The target is YkzI, from Bacillaceae: MKQLMNTSLKKAGEKERTAVLRLEMDYELAVLFEAIEEKNERKMKECKQKLEKIRQELLRLKAL

The starting design is a 90-residue minibinder: MSLFKKKVKAKLLLKSAEKALKALYKDVKEEVDSIAKEAIDKVEAAKTKKEIKKAMDDFLKKIDEAIKKKPGGGKDLKEAFKKGVKKIMQ

The predicted pose of the binder on its target:
Amino acid sequence: MKQLMNTSLKKAGEKERTAVLRLEMDYELAVLFEAIEEKNERKMKECKQKLEKIRQELLRLKAL
Amino acid sequence: MSLFKKKVKAKLLLKSAEKALKALYKDVKEEVDSIAKEAIDKVEAAKTKKEIKKAMDDFLKKIDEAIKKKPGGGKDLKEAFKKGVKKIMQ
Repeated sequence: MKQLMNTSLKKAGEKERTAVLRLEMDYELAVLFEAIEEKNERKMKECKQKLEKIRQELLRLKAL
Repeated sequence: MSLFKKKVKAKLLLKSAEKALKALYKDVKEEVDSIAKEAIDKVEAAKTKKEIKKAMDDFLKKIDEAIKKKPGGGKDLKEAFKKGVKKIMQ
């Protein structure tokens, strides 16, 4: 019973973390598209770095 | 950032939050749909940055009421949304 509850809490926490990461990814993609249109190479690089970190964490959570 | 660009980003943030909330809290999908539609309509009608901010804040208040009793209460998701709003309003 306690083992099953702890597993359920861990999965619930990972589910919320996944939802947060997907929200952040969608927003950062919108910022990247804007930076590309403006030809703002510094912002493009920053956005790509943030997106790569988000992608790596989603992979760790097996959400890709 | 122009008012038009703020509207575009605000609507994208609202749609992303709606998707995340519906995936996380399946038993309130219809309520989330309604709250998100209202917020998106308010952003579309907004004529000032302040009106966009109010629409986003109202969304967050209504979402909080809908999910406050759920496991975790959506704390991290609400905080991520607030950070997105702050970036849009800069």

The site on YkzI is helical. Its nonpolar strip, formed by A19, V20, L23, Y27, A30 and V31, is bordered by the acidic E16, E24, D26, E28, E34 and E38. The binder meets it mainly with helices 1 and 4. Every structure and outcome here is computed, and none has been confirmed by experiment.

Trial 1. The binder's K9, on helix 1, forms a salt bridge with target E34. Would K9->L hurt the binder's grip?

Prediction: Yes, it would weaken binding greatly. No reliable bound arrangement emerges. Leucine cannot pair with an acid, and the starting interface may be too fragile to spare that attraction.

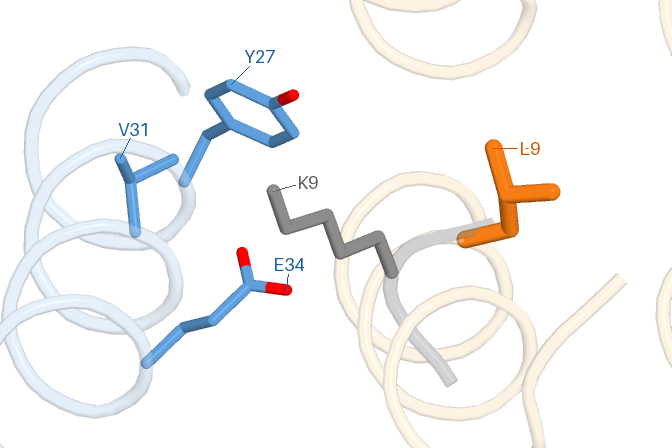
K9->L overlaid on the earlier pose, with the old side chain gray, the new one orange, and target Y27, V31 and E34 blue. Only one of the repeated predictions is pictured each time, with dashes for its possible hydrogen bonds; a bond that most other predictions lack is treated as absent in the text.

Trial 2. Binder K5, on helix 1, pairs with target E34 and E38. Binder D76, on helix 4, rests against the like-charged target E16 and shares a backbone hydrogen bond with it. Suppose we swap in K5->L/D76->E. Is that an upgrade?

Prediction: No, a steep downgrade, with the binder's placement uncertain. Losing the lysine's charge is the more drastic chemical change, but the two effects cannot be separated here.

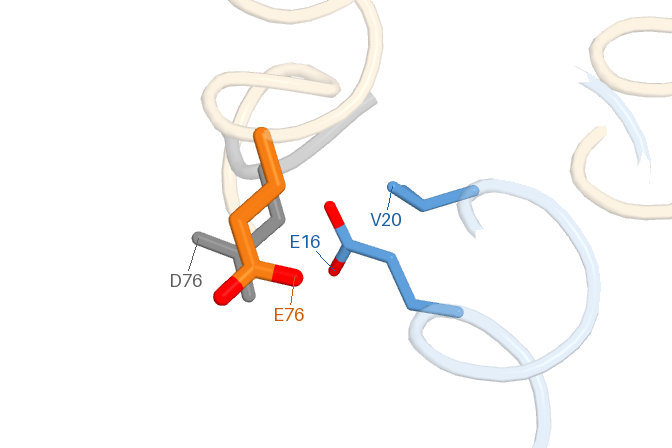
D76->E beside target E16 and V20.

Trial 3. Binder A80, on helix 4, grazes target V20, L23 and E24. Is binding worse or better with A80->D?

Prediction: Much worse. The complex has no convincing geometry, plausibly because aspartate puts a negative charge beside two nonpolar side chains and another acid.

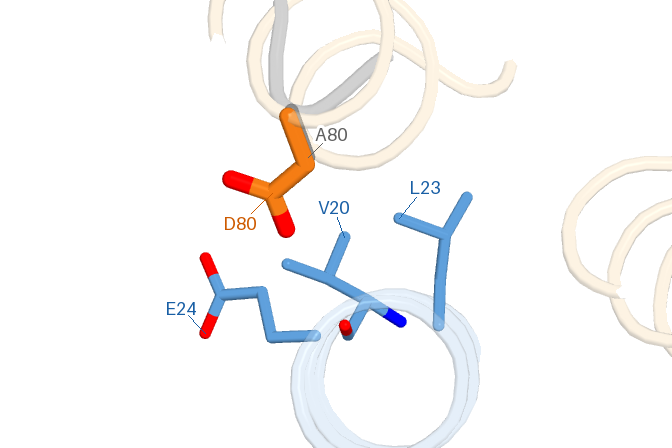
A80->D overlaid on the earlier pose, with target V20, L23 and E24.

Trial 4. On binder helix 4, L77 lies against target V20 and L23 and makes a backbone hydrogen bond to E16, while I88 meets target Y27. Both change along with the salt-bridging K5. Is K5->F/L77->Q/I88->L an improvement or a regression?

Prediction: A large regression, leaving no dependable pose. Lost charge pairs or a polar glutamine on the nonpolar strip could be responsible, though no replacement is isolated.

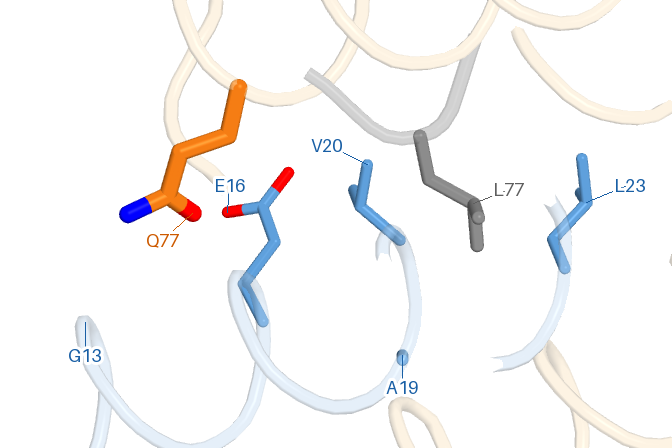
L77->Q overlaid on the earlier pose, with target G13, E16, A19, V20 and L23.

Trial 5. Binder G74, in a loop, brushes target E16, which binder D76 also contacts, and binder A80 skims the nonpolar strip. Does G74->N/D76->Y/A80->M bind less well than the starting design?

Prediction: Yes, far less well. All three side chains grow, so crowding is possible, but there are no trustworthy contacts to confirm it.

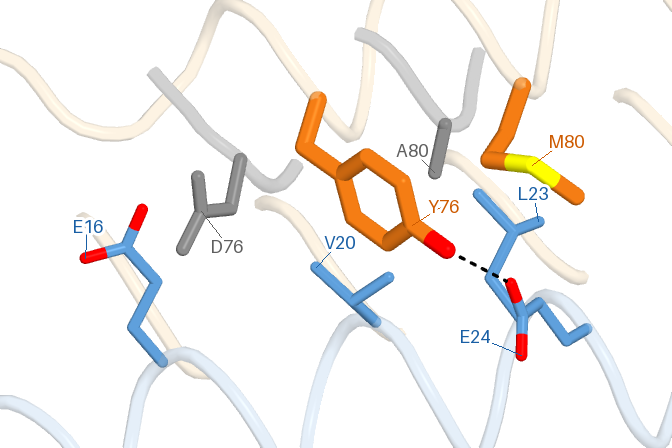
D76->Y/A80->M with target E16, V20, L23 and E24.

Trial 6. Back to binder K9 and its salt bridge with target E34. Does K9->W gain or lose affinity?

Prediction: It loses affinity. Tryptophan lies across target A30, V31 and E34, but the salt bridge is gone and binder S16 slips off target L23. The added surface apparently does not repay those losses, and the starting design stays in place.

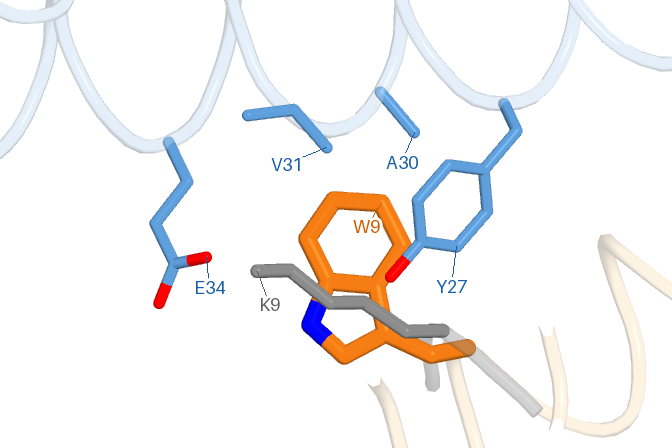
K9->W with target Y27, A30, V31 and E34.

Trial 7. On binder helix 4, K83 has no lasting contact with the target, while K87 leans on target Y27 near the like-charged K50. Would K83->R/K87->R hurt the binder's grip?

Prediction: No, it would improve it, making this the best design so far. R83 forms a salt bridge with target E24. R87 keeps the lysine's neighbors and adds a bridge to target E28, and binder K9 now touches Y27 too. Arginine's longer reach and broad charged tip probably suit this acidic edge, though the credit belongs to the pair.

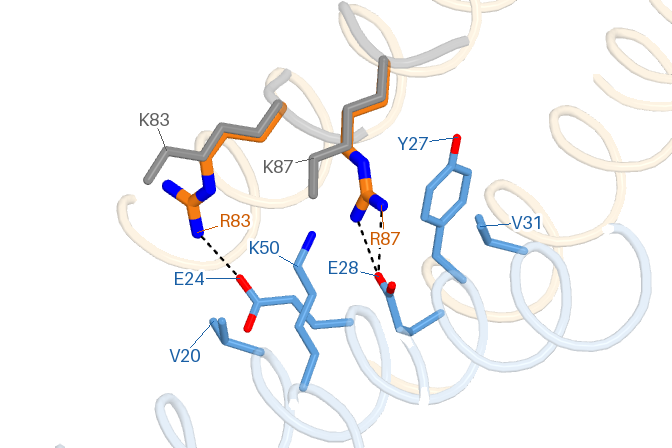
K83->R/K87->R with target V20, E24, Y27, E28, V31 and K50.

Trial 8. Binder L77 covers target V20 and L23, which binder A80 only just reaches. Suppose we introduce L77->K/A80->L. Would that be an upgrade?

Prediction: No, a major downgrade, without a well-defined complex. A charge on the nonpolar strip is a likely cost, and extra bulk at position 80 may be another.

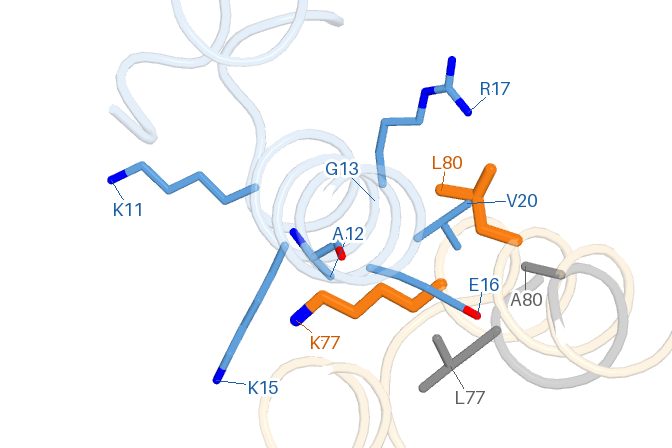
L77->K/A80->L overlaid on the earlier pose, with target residues including K15, E16, R17 and V20.

Trial 9. On binder helix 1, L12 makes glancing contact with target A30, as K19 does with target D26. Is binding worse or better with L12->A/K19->F?

Prediction: Far worse, and the binder cannot be placed reliably. Such light contacts do not readily explain the drop, although removing a positive charge near D26 may contribute.

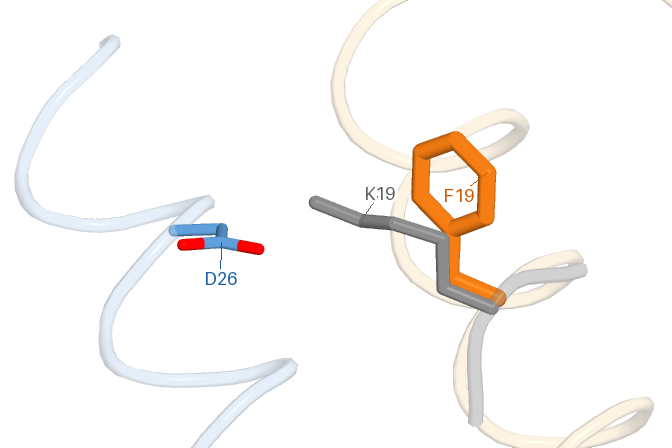
K19->F beside target D26.

Trial 10. Binder K9 now rests on target Y27 as well as pairing with E34. Is K9->A an improvement or a regression over the best design so far?

Prediction: Neither; it performs about on par and is not kept. Alanine only grazes Y27. Binder L12 and A20 gain contact with target A30 and L23, respectively, while binder L13 leaves L23 and binder S16 loses its packing and hydrogen bond with target D26. Perhaps the arginines make the salt bridge at position 9 dispensable.

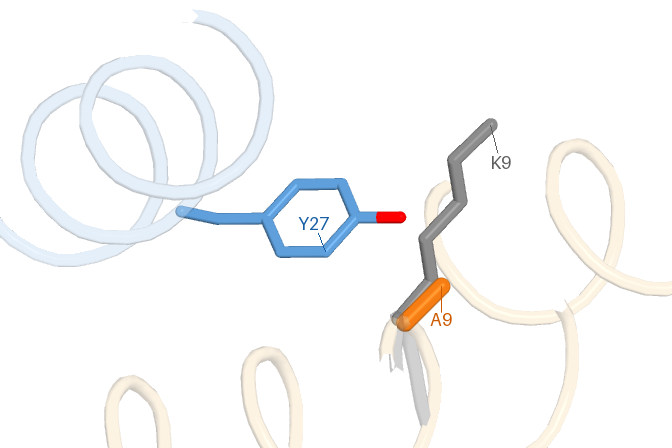
K9->A near target Y27, with the old binder overlaid on the new pose.

Trial 11. Binder A17, on helix 1, sits just within reach of target L23. Does A17->D bind less well than the best design so far?

Prediction: Yes, much less well, with no credible pose. Aspartate would probably have to shed water beside the leucine without gaining a partner for its charge.

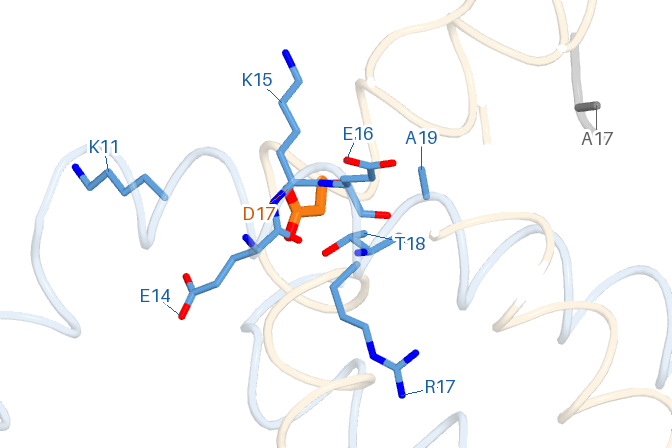
A17->D overlaid on the earlier pose, with target K11 and E14 through A19.

Trial 12. Binder G84, on helix 4, has only a faint contact with target Y27. Does G84->L gain or lose affinity?

Prediction: It gains a great deal, and the replacement is carried forward. Leucine nestles against target L23, E24 and Y27, although binder S16 loses touch with L23. The new side chain likely fills space that glycine leaves empty, and leucine also favors a helix more than glycine does.

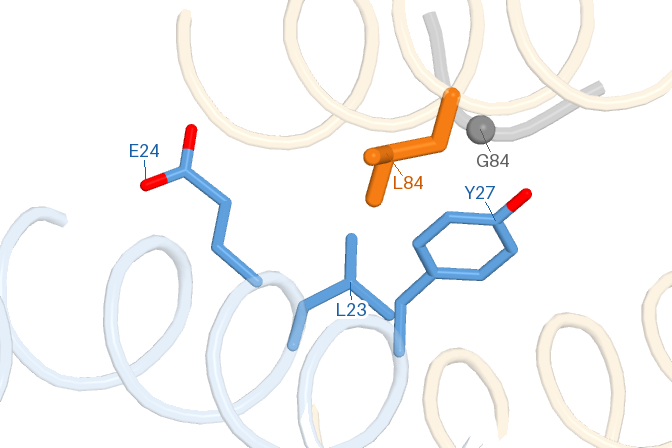
G84->L with target L23, E24 and Y27.

Trial 13. Binder K9 still contacts target Y27 and E34, while the binder's loop residue K26 has no consistent partner. Would K9->L/K26->P hurt the binder's grip?

Prediction: No, binding should hold roughly steady, and the pair is not adopted. L9 trades the lysine's contacts for target A30, and P26 stays off the interface. The contrast with trial 1 suggests that a better-anchored binder can absorb the loss of K9, though proline's part is not tested separately.

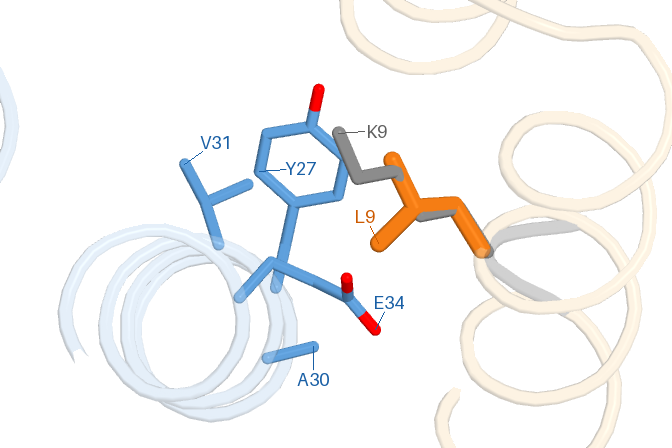
K9->L with target Y27, A30, V31 and E34.

Trial 14. Binder D76 still lies against target E16, with a backbone hydrogen bond between them. Suppose we make D76->E alone. Is that an upgrade?

Prediction: No, more of a wash, so D76 stays. Glutamate keeps those contacts, reaches target V20 and pairs with target R17, while binder K5 regains a bridge to target E34. The negative charge remains close to E16, but the contacts do not explain why the additions bring no clear benefit.

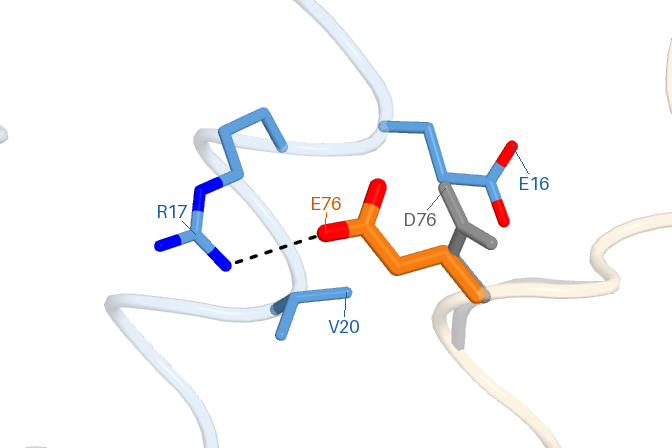
D76->E with target E16, R17 and V20.

Trial 15. Binder L12 brushes target A30. Neither binder A23, on helix 1, nor K29, on helix 2, engages the target steadily. Is binding worse or better with L12->V/A23->F/K29->A?

Prediction: Better, and all three join the best design so far. V12 settles onto target A30, F23 lies against target K15 and T18 with a backbone hydrogen bond to K15, and A29 remains unengaged. Binder K5, S16 and A20 also gain packing against target E34, L23 and A19, respectively. Helix 1 seems to sit more snugly along its length, though no single replacement can claim the gain.

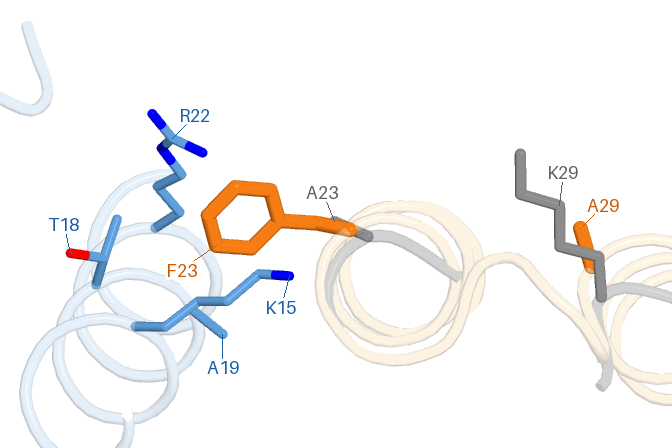
A23->F/K29->A with target K15, T18, A19 and R22.

Trial 16. Binder A17 skims target L23, and binder L77 now covers target A19, V20 and L23. Is A17->Q/L77->Y an improvement or a regression?

Prediction: A severe regression. Q17 still hardly meets L23. Y77 keeps target A19 and the backbone hydrogen bond to E16 but gives up V20 and L23. Binder K9 and S16 lose their packing on target Y27 and L23, and binder R87 loses its bridge to target E28. Tyrosine may fit the leucine's place poorly, although glutamine could share the blame.

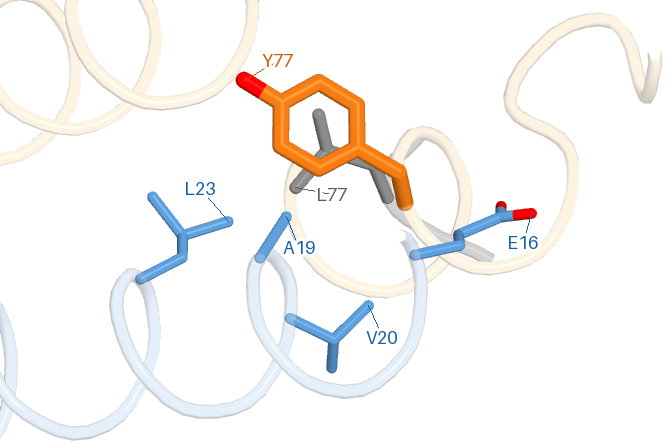
L77->Y with target E16, A19, V20 and L23.

Trial 17. Binder L13, on helix 1, touches target L23, and binder L84 spans target L23, E24 and Y27. Does L13->I/L84->I gain or lose affinity?

Prediction: Neither; affinity is about conserved, and the leucines stay. Both isoleucines contact L23 and Y27, but position 84 lets go of E24, and binder K9, V12 and S16 each lose some packing. This patch appears to accept either nonpolar shape.

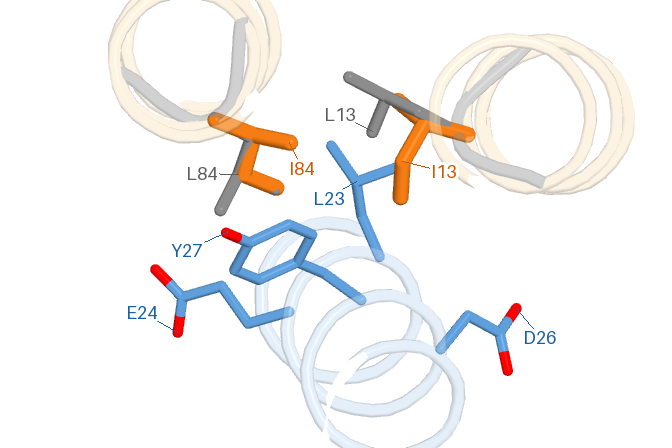
L13->I/L84->I with target L23, E24, D26 and Y27.

The best design overall comes from trial 15. It carries L12->V/A23->F/K29->A/K83->R/G84->L/K87->R and is predicted to bind far better than the start, through a confidently modelled interface.

Its sequence is: MSLFKKKVKAKVLLKSAEKALKFLYKDVAEEVDSIAKEAIDKVEAAKTKKEIKKAMDDFLKKIDEAIKKKPGGGKDLKEAFKRLVKRIMQ

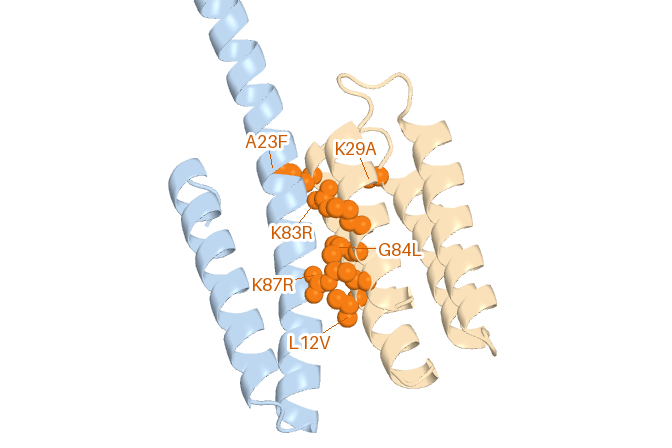
The final complex, with the target pale blue, the binder pale orange, and side chains that differ from the start as orange spheres.

For YkzI, the predictions favor aliphatic side chains along the nonpolar strip. Binder L13, L77, L84 and I88 together cover target A19, V20, L23 and Y27, and leucine at position 84 gives the clearest gain from a single replacement. Binder V12, F23 and L24 extend the contact toward either end of the site. Around this core, the favored design pairs binder K5, K9, K19, R83 and R87 with target E38, E34, D26, E24 and E28, respectively. Binder S16 adds a hydrogen bond to target D26, and binder positions 75 to 77 make backbone hydrogen bonds to target E16.

The predictions argue against aspartate at binder positions 17 and 80, where alanine suits the space near target L23. They also counsel keeping binder K5 and L77, since every variant that replaces either fares far worse, though always alongside other changes. Binder K9 looks replaceable only once the rest of the interface is reinforced.